# Side-chain changes in a minibinder against a MarR family regulator

The starting design is an 85-residue minibinder, modelled with its second and third helices against a helical surface of a MarR family transcriptional regulator from Sphingomonadales.

Target sequence: MTQAAPNLDDLIANPEGPLAQFLCFSVYSTGLAFNRLYKPLLDRLGLTYLQYITLIALSRRDDQTVKELGEALFLESNTLTPLLKRLEASNLLTRRRDTADERVVRLALTAQGREVLREARCVPGEVLEATGMAVEELIALNDQLKVLRGNLQAGAR

Starting binder sequence: SKAYVASLSRPFRPDLKFITYQKKSLDYQQRKADAMRRRAGSEEALEEVRRKEAAIREARRWVAAEEAEFLVDAAEDQERRRRAQ

Structure prediction before any mutation:
């Protein structure tokens, strides 16, 4: 075996680049890969990934507060508020003050928001196919990611 | 007709794949909850199991609702395509 000096083509093609051993980077770069996969699928619907996930979350629990949605999406108010304003301007959701406490803002999907999600019904399946992994492998991976995330969140004892 | 059948089959396959994935994922979580229940040695452990079981039941409800909406949408798409012929 010979030791060769790396060149640019080898470095670009090497899947074991300088951060290959770092789990945090593997998770981060996997997220980037998902976003790149989603983009052409969502562009046909006029949605960003974050808008899409927001509509999904509201479809599963309507009439959430902005605080509850932010917690579900792991988003802070300064990111979430502009996003909700754009979705409201597009008539995909409504915002209203809670009747019992006007400091609380509640959210609901409009009929148009639900229709956009129906038009997106093939997106999750197409993404699932693109992973190229067996369903059982994906299930186990997702479960381990949930455990890891929970441990990381608890680590600030 | 063949066009009707082909139209029906094509629009639904990706959605059914994801619905199937979600159901299998919930079956996996149920098996974990069952194992946790067998190992539970305290009321605190049993309460954790009950919370997980409740979360699984809630998730099964919205997967079922999504499947029902998919089937309604599929039937409406078939009807629209039939009438457009």
């Amino acid at each position: 075996m010979t030791q060769a000096a790396p060149n640019l083509d080898d470095l670009i093609a090497n899947p074991e680049g300088p951060l290959a051993q770092f789990l945090c980077f593997s998770v981060y770069s996997t997220g980037l890969a998902f976003n790149r996969l989603y983009k052409p699928l969502l562009d046909r619907l006029g949605l960003t990934y974050l808008q899409y996930i927001t509509l999904i979350a509201l479809s599963r629990r309507d009439d959430q507060t902005v605080k509850e949605l932010g917690e579900a999406l792991f988003l802070e108010s300064n990111t979430l508020t502009p996003l909700l304003k754009r979705l409201e301007a597009s008539n995909l959701l409504t915002r209203r003050r809670d009747t019992a406490d006007e400091r609380v803002v509640r959210l609901a999907l409009t009929a148009q928001g639900r229709e956009v999600l129906r038009e997106a019904r093939c997106v999750p399946g197409e993404v699932l196919e693109a992973t190229g992994m067996a369903v059982e492998e994906l299930i186990a991976l997702n479960d381990q990611l949930k455990v890891l995330r929970g441990n990381l969140q608890a680590g600030a004892r | 007709s063949k066009a009707y059948v082909a139209s029906l089959s094509r629009p639904f396959r990706p959605d059914l794949k994801f619905i199937t994935y979600q159901k299998k994922s919930l079956d996996y979580q149920q098996r974990k909850a069952d194992a946790m229940r067998r190992r539970a040695g305290s009321e605190e452990a049993l309460e954790e199991v009950r919370r997980k079981e409740a979360a699984i039941r809630e998730a099964r409800r919205w997967v079922a609702a999504e499947e029902a909406e998919f089937l309604v949408d599929a039937a409406e798409d078939q009807e629209r395509r039939r009438r457009a012929q």

Binder helix 2 rests F18 on target P124 and Y21 on a hydrophobic patch, while its Y28, Q29 and K32 gather around target D143. Helix 3 offers acidic side chains to target R60, R118 and R121.

All structures and binding outcomes here come from computation, not experiment. Each design is built from and compared with the reference, the best design so far, initially the starting sequence.

## Y28K

Lysine in place of Y28 on binder helix 2 is predicted to bind far worse. The tyrosine lies against target I139 and D143 and hydrogen-bonds to the latter. Although lysine could in principle pair with aspartate, the design has no reliable placement, suggesting that the ring matters.

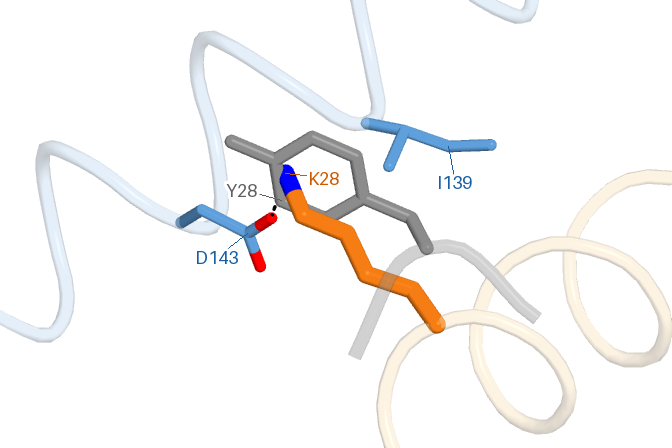
Y28K beside target I139 and D143, with the old side chain gray, the new one orange and target residues blue. Each close-up shows one of several predicted models, with close polar atoms joined by dashes; only those that persist from model to model count as bonds in the text.

## E58Y

With E58Y on helix 3, the design is predicted to bind worse. The glutamate has no lasting target contact, whereas tyrosine hydrogen-bonds to the backbone of target R60. Elsewhere, binder K24 gains a salt bridge to target E136 and binder D77 loses its bridge to R121. This exchange does not clearly explain the decline.

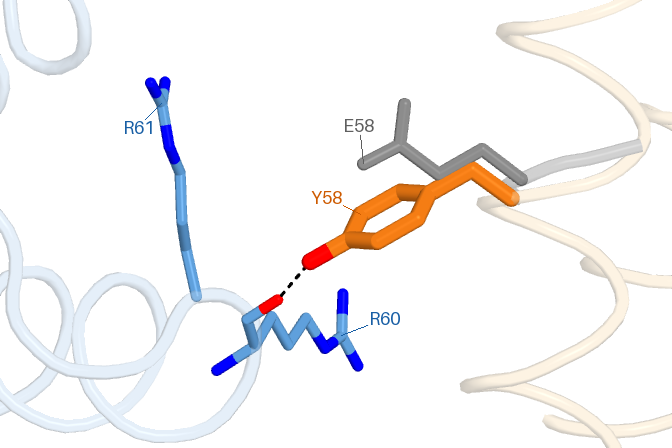
E58Y near target R60 and R61.

## K32Y

The helix 2 change K32Y makes predicted binding much worse. Lysine packs against target D143 and pairs with its charge. Tyrosine is neutral and bulkier, and the model cannot position this design with confidence.

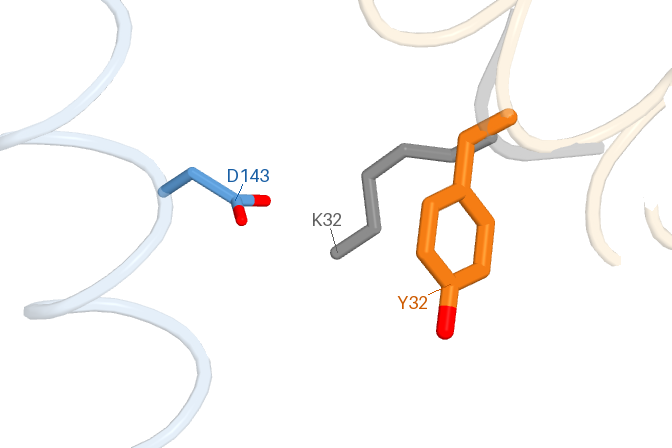
K32Y, overlaid on the reference pose, beside target D143.

## Q22L

A design carrying Q22L on helix 2 is predicted to bind far worse. Glutamine hydrogen-bonds to target R60, which a leucine side chain cannot do. The pose becomes uncertain, plausibly because that polar link is missing.

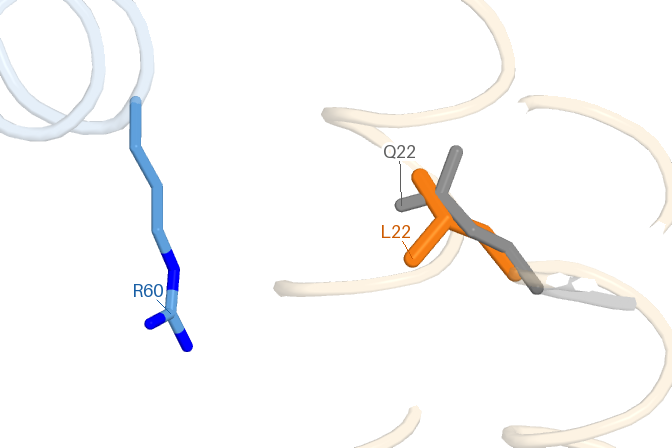
Q22L next to target R60.

## Y21N

Changing Y21 on helix 2 to asparagine sharply worsens predicted binding. The tyrosine covers target L128, V135, L138 and I139. A short, polar amide probably suits these hydrophobic residues poorly, and no dependable pose emerges.

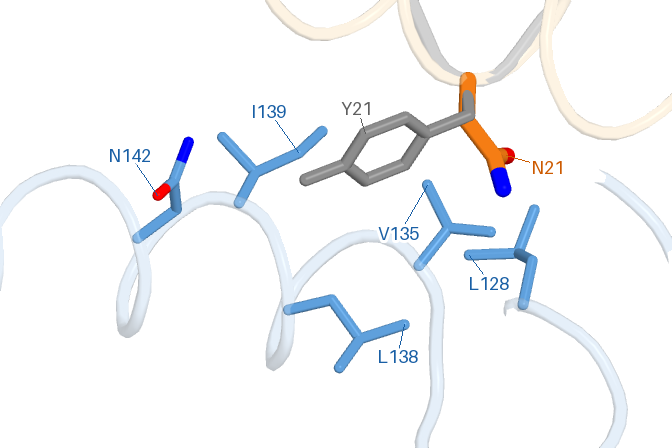
Y21N, overlaid on the reference pose, with target L128, V135, L138, I139 and N142.

## E66Q

E66Q, on helix 3, is predicted to bind worse. Glutamate forms a salt bridge with target R60, while the similarly sized but neutral glutamine holds no steady contact, which points to the charge. The binder also shifts: its D73 gains a bridge to target R121, but its Q22 and Q29 lose their hydrogen bonds and D15 no longer packs against target C122.

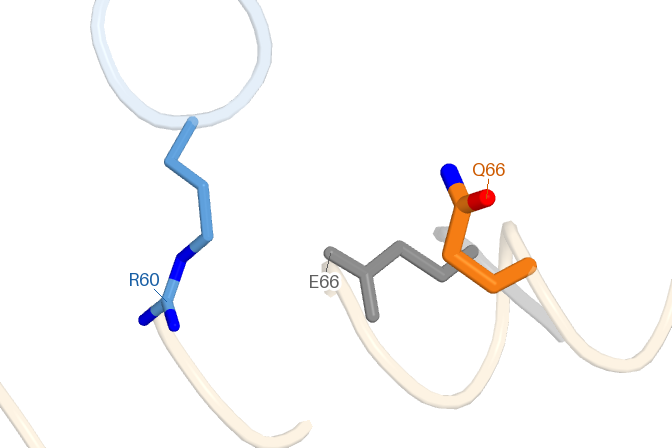
E66Q beside target R60.

## Y21M

Methionine at binder position 21 is predicted to bind much worse. It is hydrophobic, like the target patch beneath the tyrosine, yet the design's placement is unreliable. Hydrophobicity alone seems insufficient here.

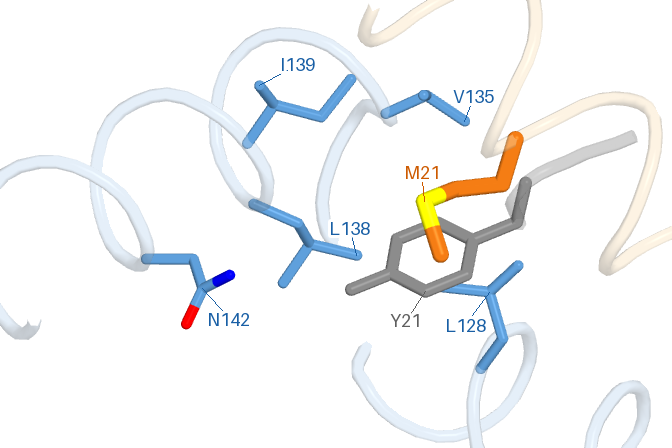
Y21M with target L128, V135, L138, I139 and N142.

## Y21W

With tryptophan at the same position, predicted binding is far worse. The side chain remains aromatic, but no trustworthy pose replaces the tyrosine's packing. Together, the substitutions suggest that the patch favors tyrosine's particular size and shape.

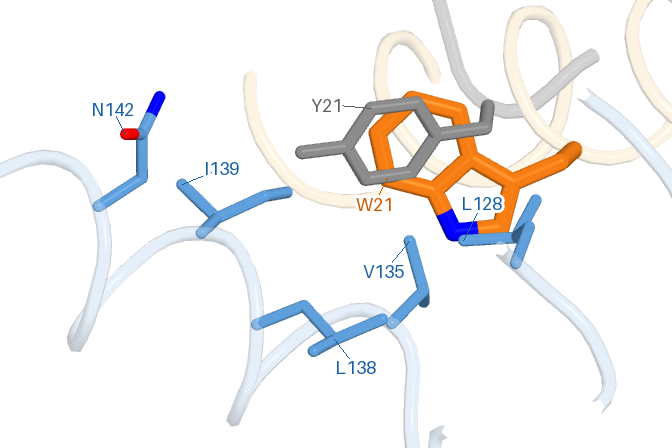
Y21W with target L128, V135, L138, I139 and N142.

## F18L

The F18L design, altered on helix 2, is predicted to bind worse. Phenylalanine rests on target P124, and aromatic faces often pair well with proline rings. Leucine lacks such a face, which may be why its pose is uncertain.

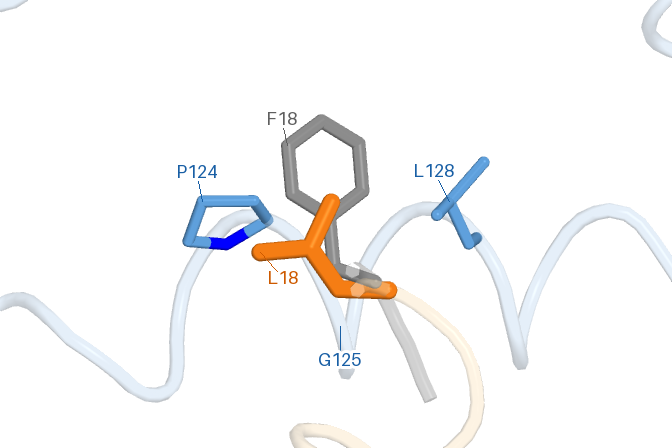
F18L near target P124, G125 and L128.

## P14V

The P14V design, altered early in helix 2, is predicted to bind better and becomes the reference. Proline only grazes target G125, whereas valine packs against C122, G125 and E126. It probably covers the surface around the glycine more fully, and its backbone NH may suit the helix.

Binder R10 also gains salt bridges to target E126 and E129. Binder D73 replaces D77 as a partner of target R121, and binder D15 loses its packing against C122.

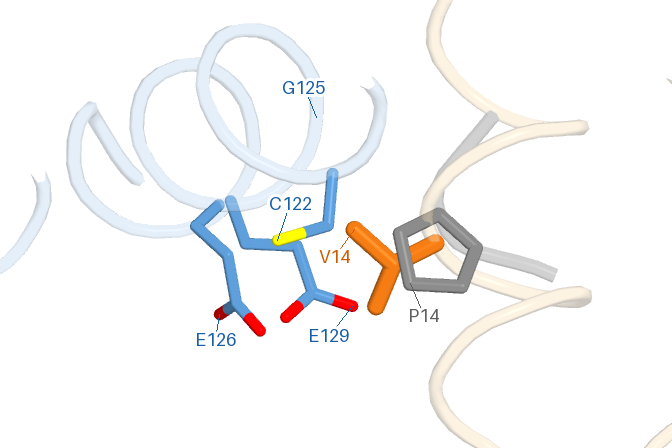
P14V beside target C122, G125, E126 and E129.

## F18Q

Glutamine at binder position 18 is predicted to bind worse than the new reference. It still touches target P124, but the binder loses D15's packing against target R121, Q22's hydrogen bond to R60 and E58's salt bridge to R61. The phenyl ring may therefore help seat the wider interface.

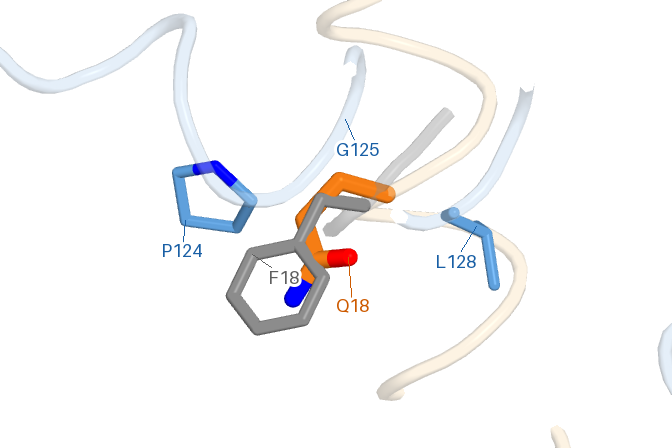
F18Q near target P124, G125 and L128.

## Y21M in the V14 background

When Y21M is made with V14 present, the design is predicted to bind far worse. The reference tyrosine contacts target L128, V135 and I139, while methionine again leaves the pose unresolved. Added packing at position 14 apparently cannot compensate.

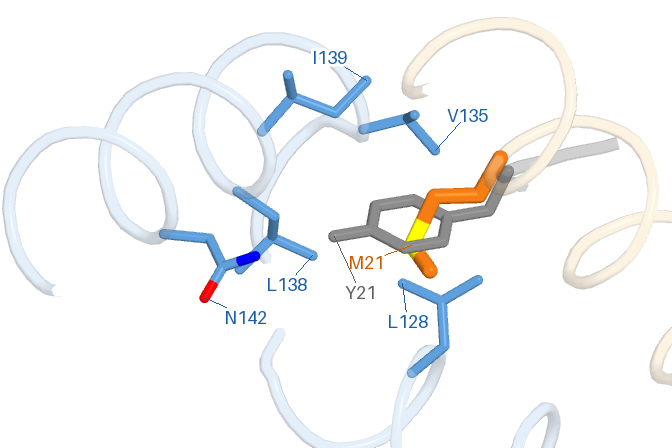
Y21M with target L128, V135, L138, I139 and N142.

## V14M and E58D

Together, V14M on helix 2 and E58D on helix 3 are predicted to bind better, and both pass into the reference. Methionine keeps valine's contacts with target C122, G125 and E126, while the shorter aspartate gives up glutamate's bridge to target R61. Binder F18 now reaches target L128, and binder R10 loses its bridge to E129. Methionine may fit the surface more closely, but neither change can be credited alone.

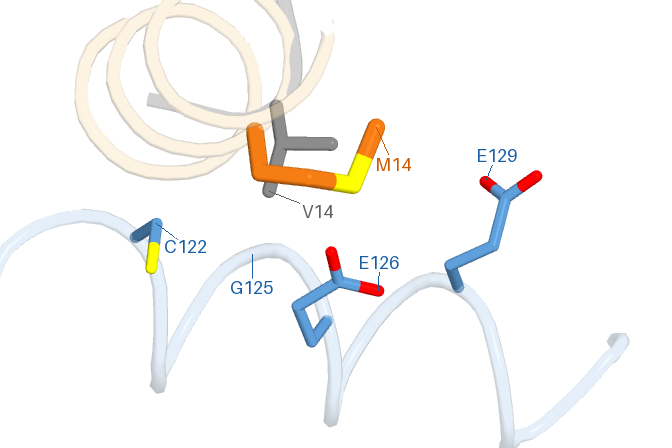
V14M beside target C122, G125, E126 and E129.

## D15E

D15E on helix 2 leaves predicted binding about the same, so the reference stands. Both acids pack against target R121 and form a salt bridge with it, the flexible arginine presumably accommodating the extra length.

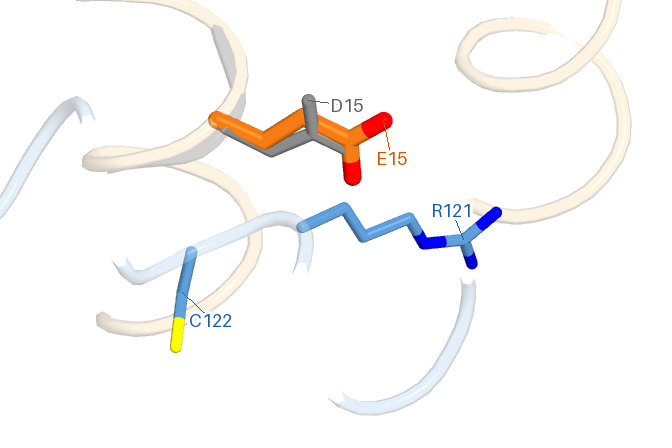
D15E next to target R121 and C122.

## K17L

Leucine replacing K17 on helix 2 is predicted to bind about equally well and is not retained. Lysine lies along target G125, L128 and E129 and pairs with E129's charge; leucine keeps only the packing against G125 and E129. Binder Y21 loses touch with target V135, while binder R10 regains its E129 bridge, perhaps offsetting the losses.

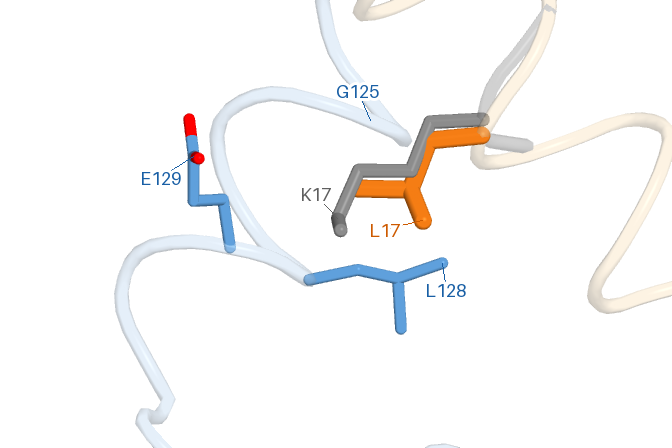
K17L with target G125, L128 and E129.

## D15N and K32M

Combining D15N and K32M on helix 2 makes little difference to predicted binding, and neither is kept. Asparagine stays against target R121 without the salt bridge, and methionine loses lysine's hold on target D143. Binder Q29 also loses its hydrogen bond to D143, while binder D73 gains packing against R121. Neither charge appears essential, although opposing effects could cancel. The K32Y result may thus reflect bulk more than lost charge.

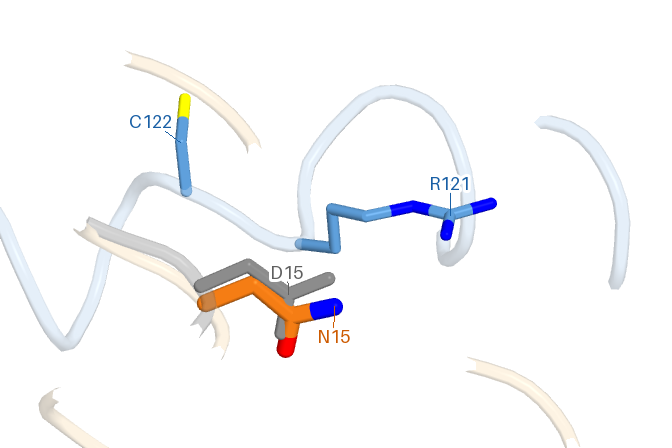
D15N next to target R121 and C122.

## K17R and F18I

The adjacent helix 2 changes K17R and F18I give a design predicted to bind far worse. Arginine merely brushes target G125, L128 and E129, losing lysine's salt bridge. Isoleucine keeps phenylalanine's contacts with P124 and L128 and adds G125.

Binder R10 and K24 gain bridges to target E129 and E136, respectively, but binder Q22, W62 and E66 lose their polar links to target R60. That disruption may explain the decline, though it cannot be assigned to either change.

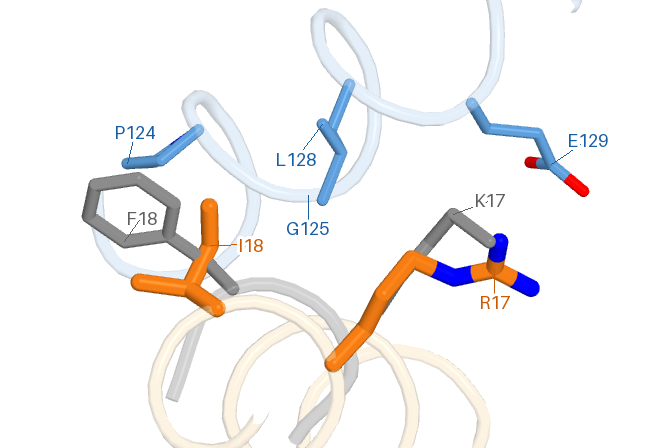
K17R and F18I with target P124, G125, L128 and E129.

## D15Q

With glutamine at binder position 15, the design is predicted to bind better and becomes the reference. A hydrogen bond replaces the salt bridge to target R121, packing persists, and binder P11 and F12 now lie against that arginine too. Binder R10 takes over from K17 in bridging to target E129, while binder F18 leaves L128 and binder E69 loses its bridge to R121.

Glutamate has similar length and asparagine the same amide, yet neither brought a gain, the latter alongside K32M. Reach and neutrality together may allow closer packing around R121.

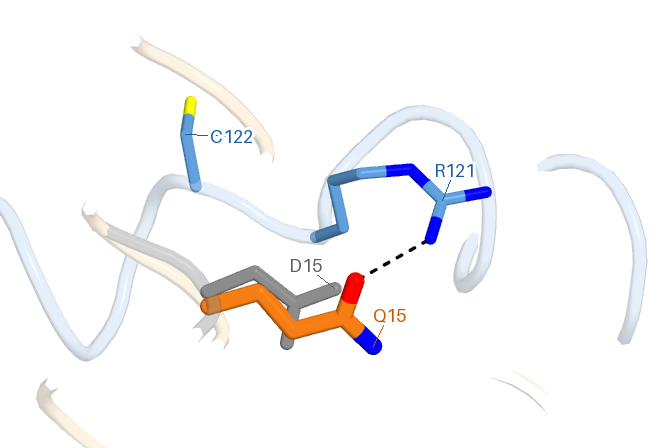
D15Q next to target R121 and C122.

## The design with P14M, D15Q and E58D

The best design overall carries P14M, reached through valine, with D15Q and E58D. It is predicted to bind far better than the starting design, and its interface is modelled with confidence.

Final binder sequence: SKAYVASLSRPFRMQLKFITYQKKSLDYQQRKADAMRRRAGSEEALEEVRRKEAAIRDARRWVAAEEAEFLVDAAEDQERRRRAQ

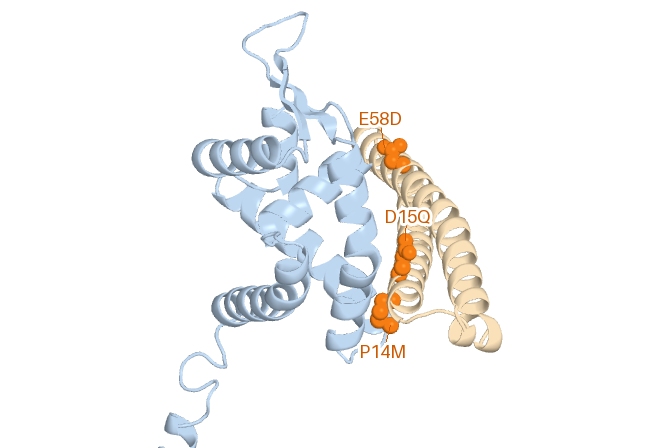
The final complex, with the target pale blue, the binder pale orange and the side chains changed by P14M, D15Q and E58D as orange spheres.

## What the predictions favor

The predictions favor an interface carried by aromatic residues on binder helix 2: F18 on target P124, Y21 on L128, V135 and I139, and Y28 on I139 and D143. They also favor polar partners for target R60, namely a hydrogen-bonding glutamine at binder position 22 and a negative charge at 66.

Gains in modelled binding come with valine or methionine at position 14, over target G125, and glutamine at 15, against target R121. Aspartate at 58 accompanies them, but its own contribution is unknown. Salt bridges from positions 15, 17 and 32 appear more dispensable than the bridge from 66.

The predictions argue against replacing the aromatic residues, even with other hydrophobic side chains, against removing the polar links to target R60, and against tyrosine at binder position 32 or 58.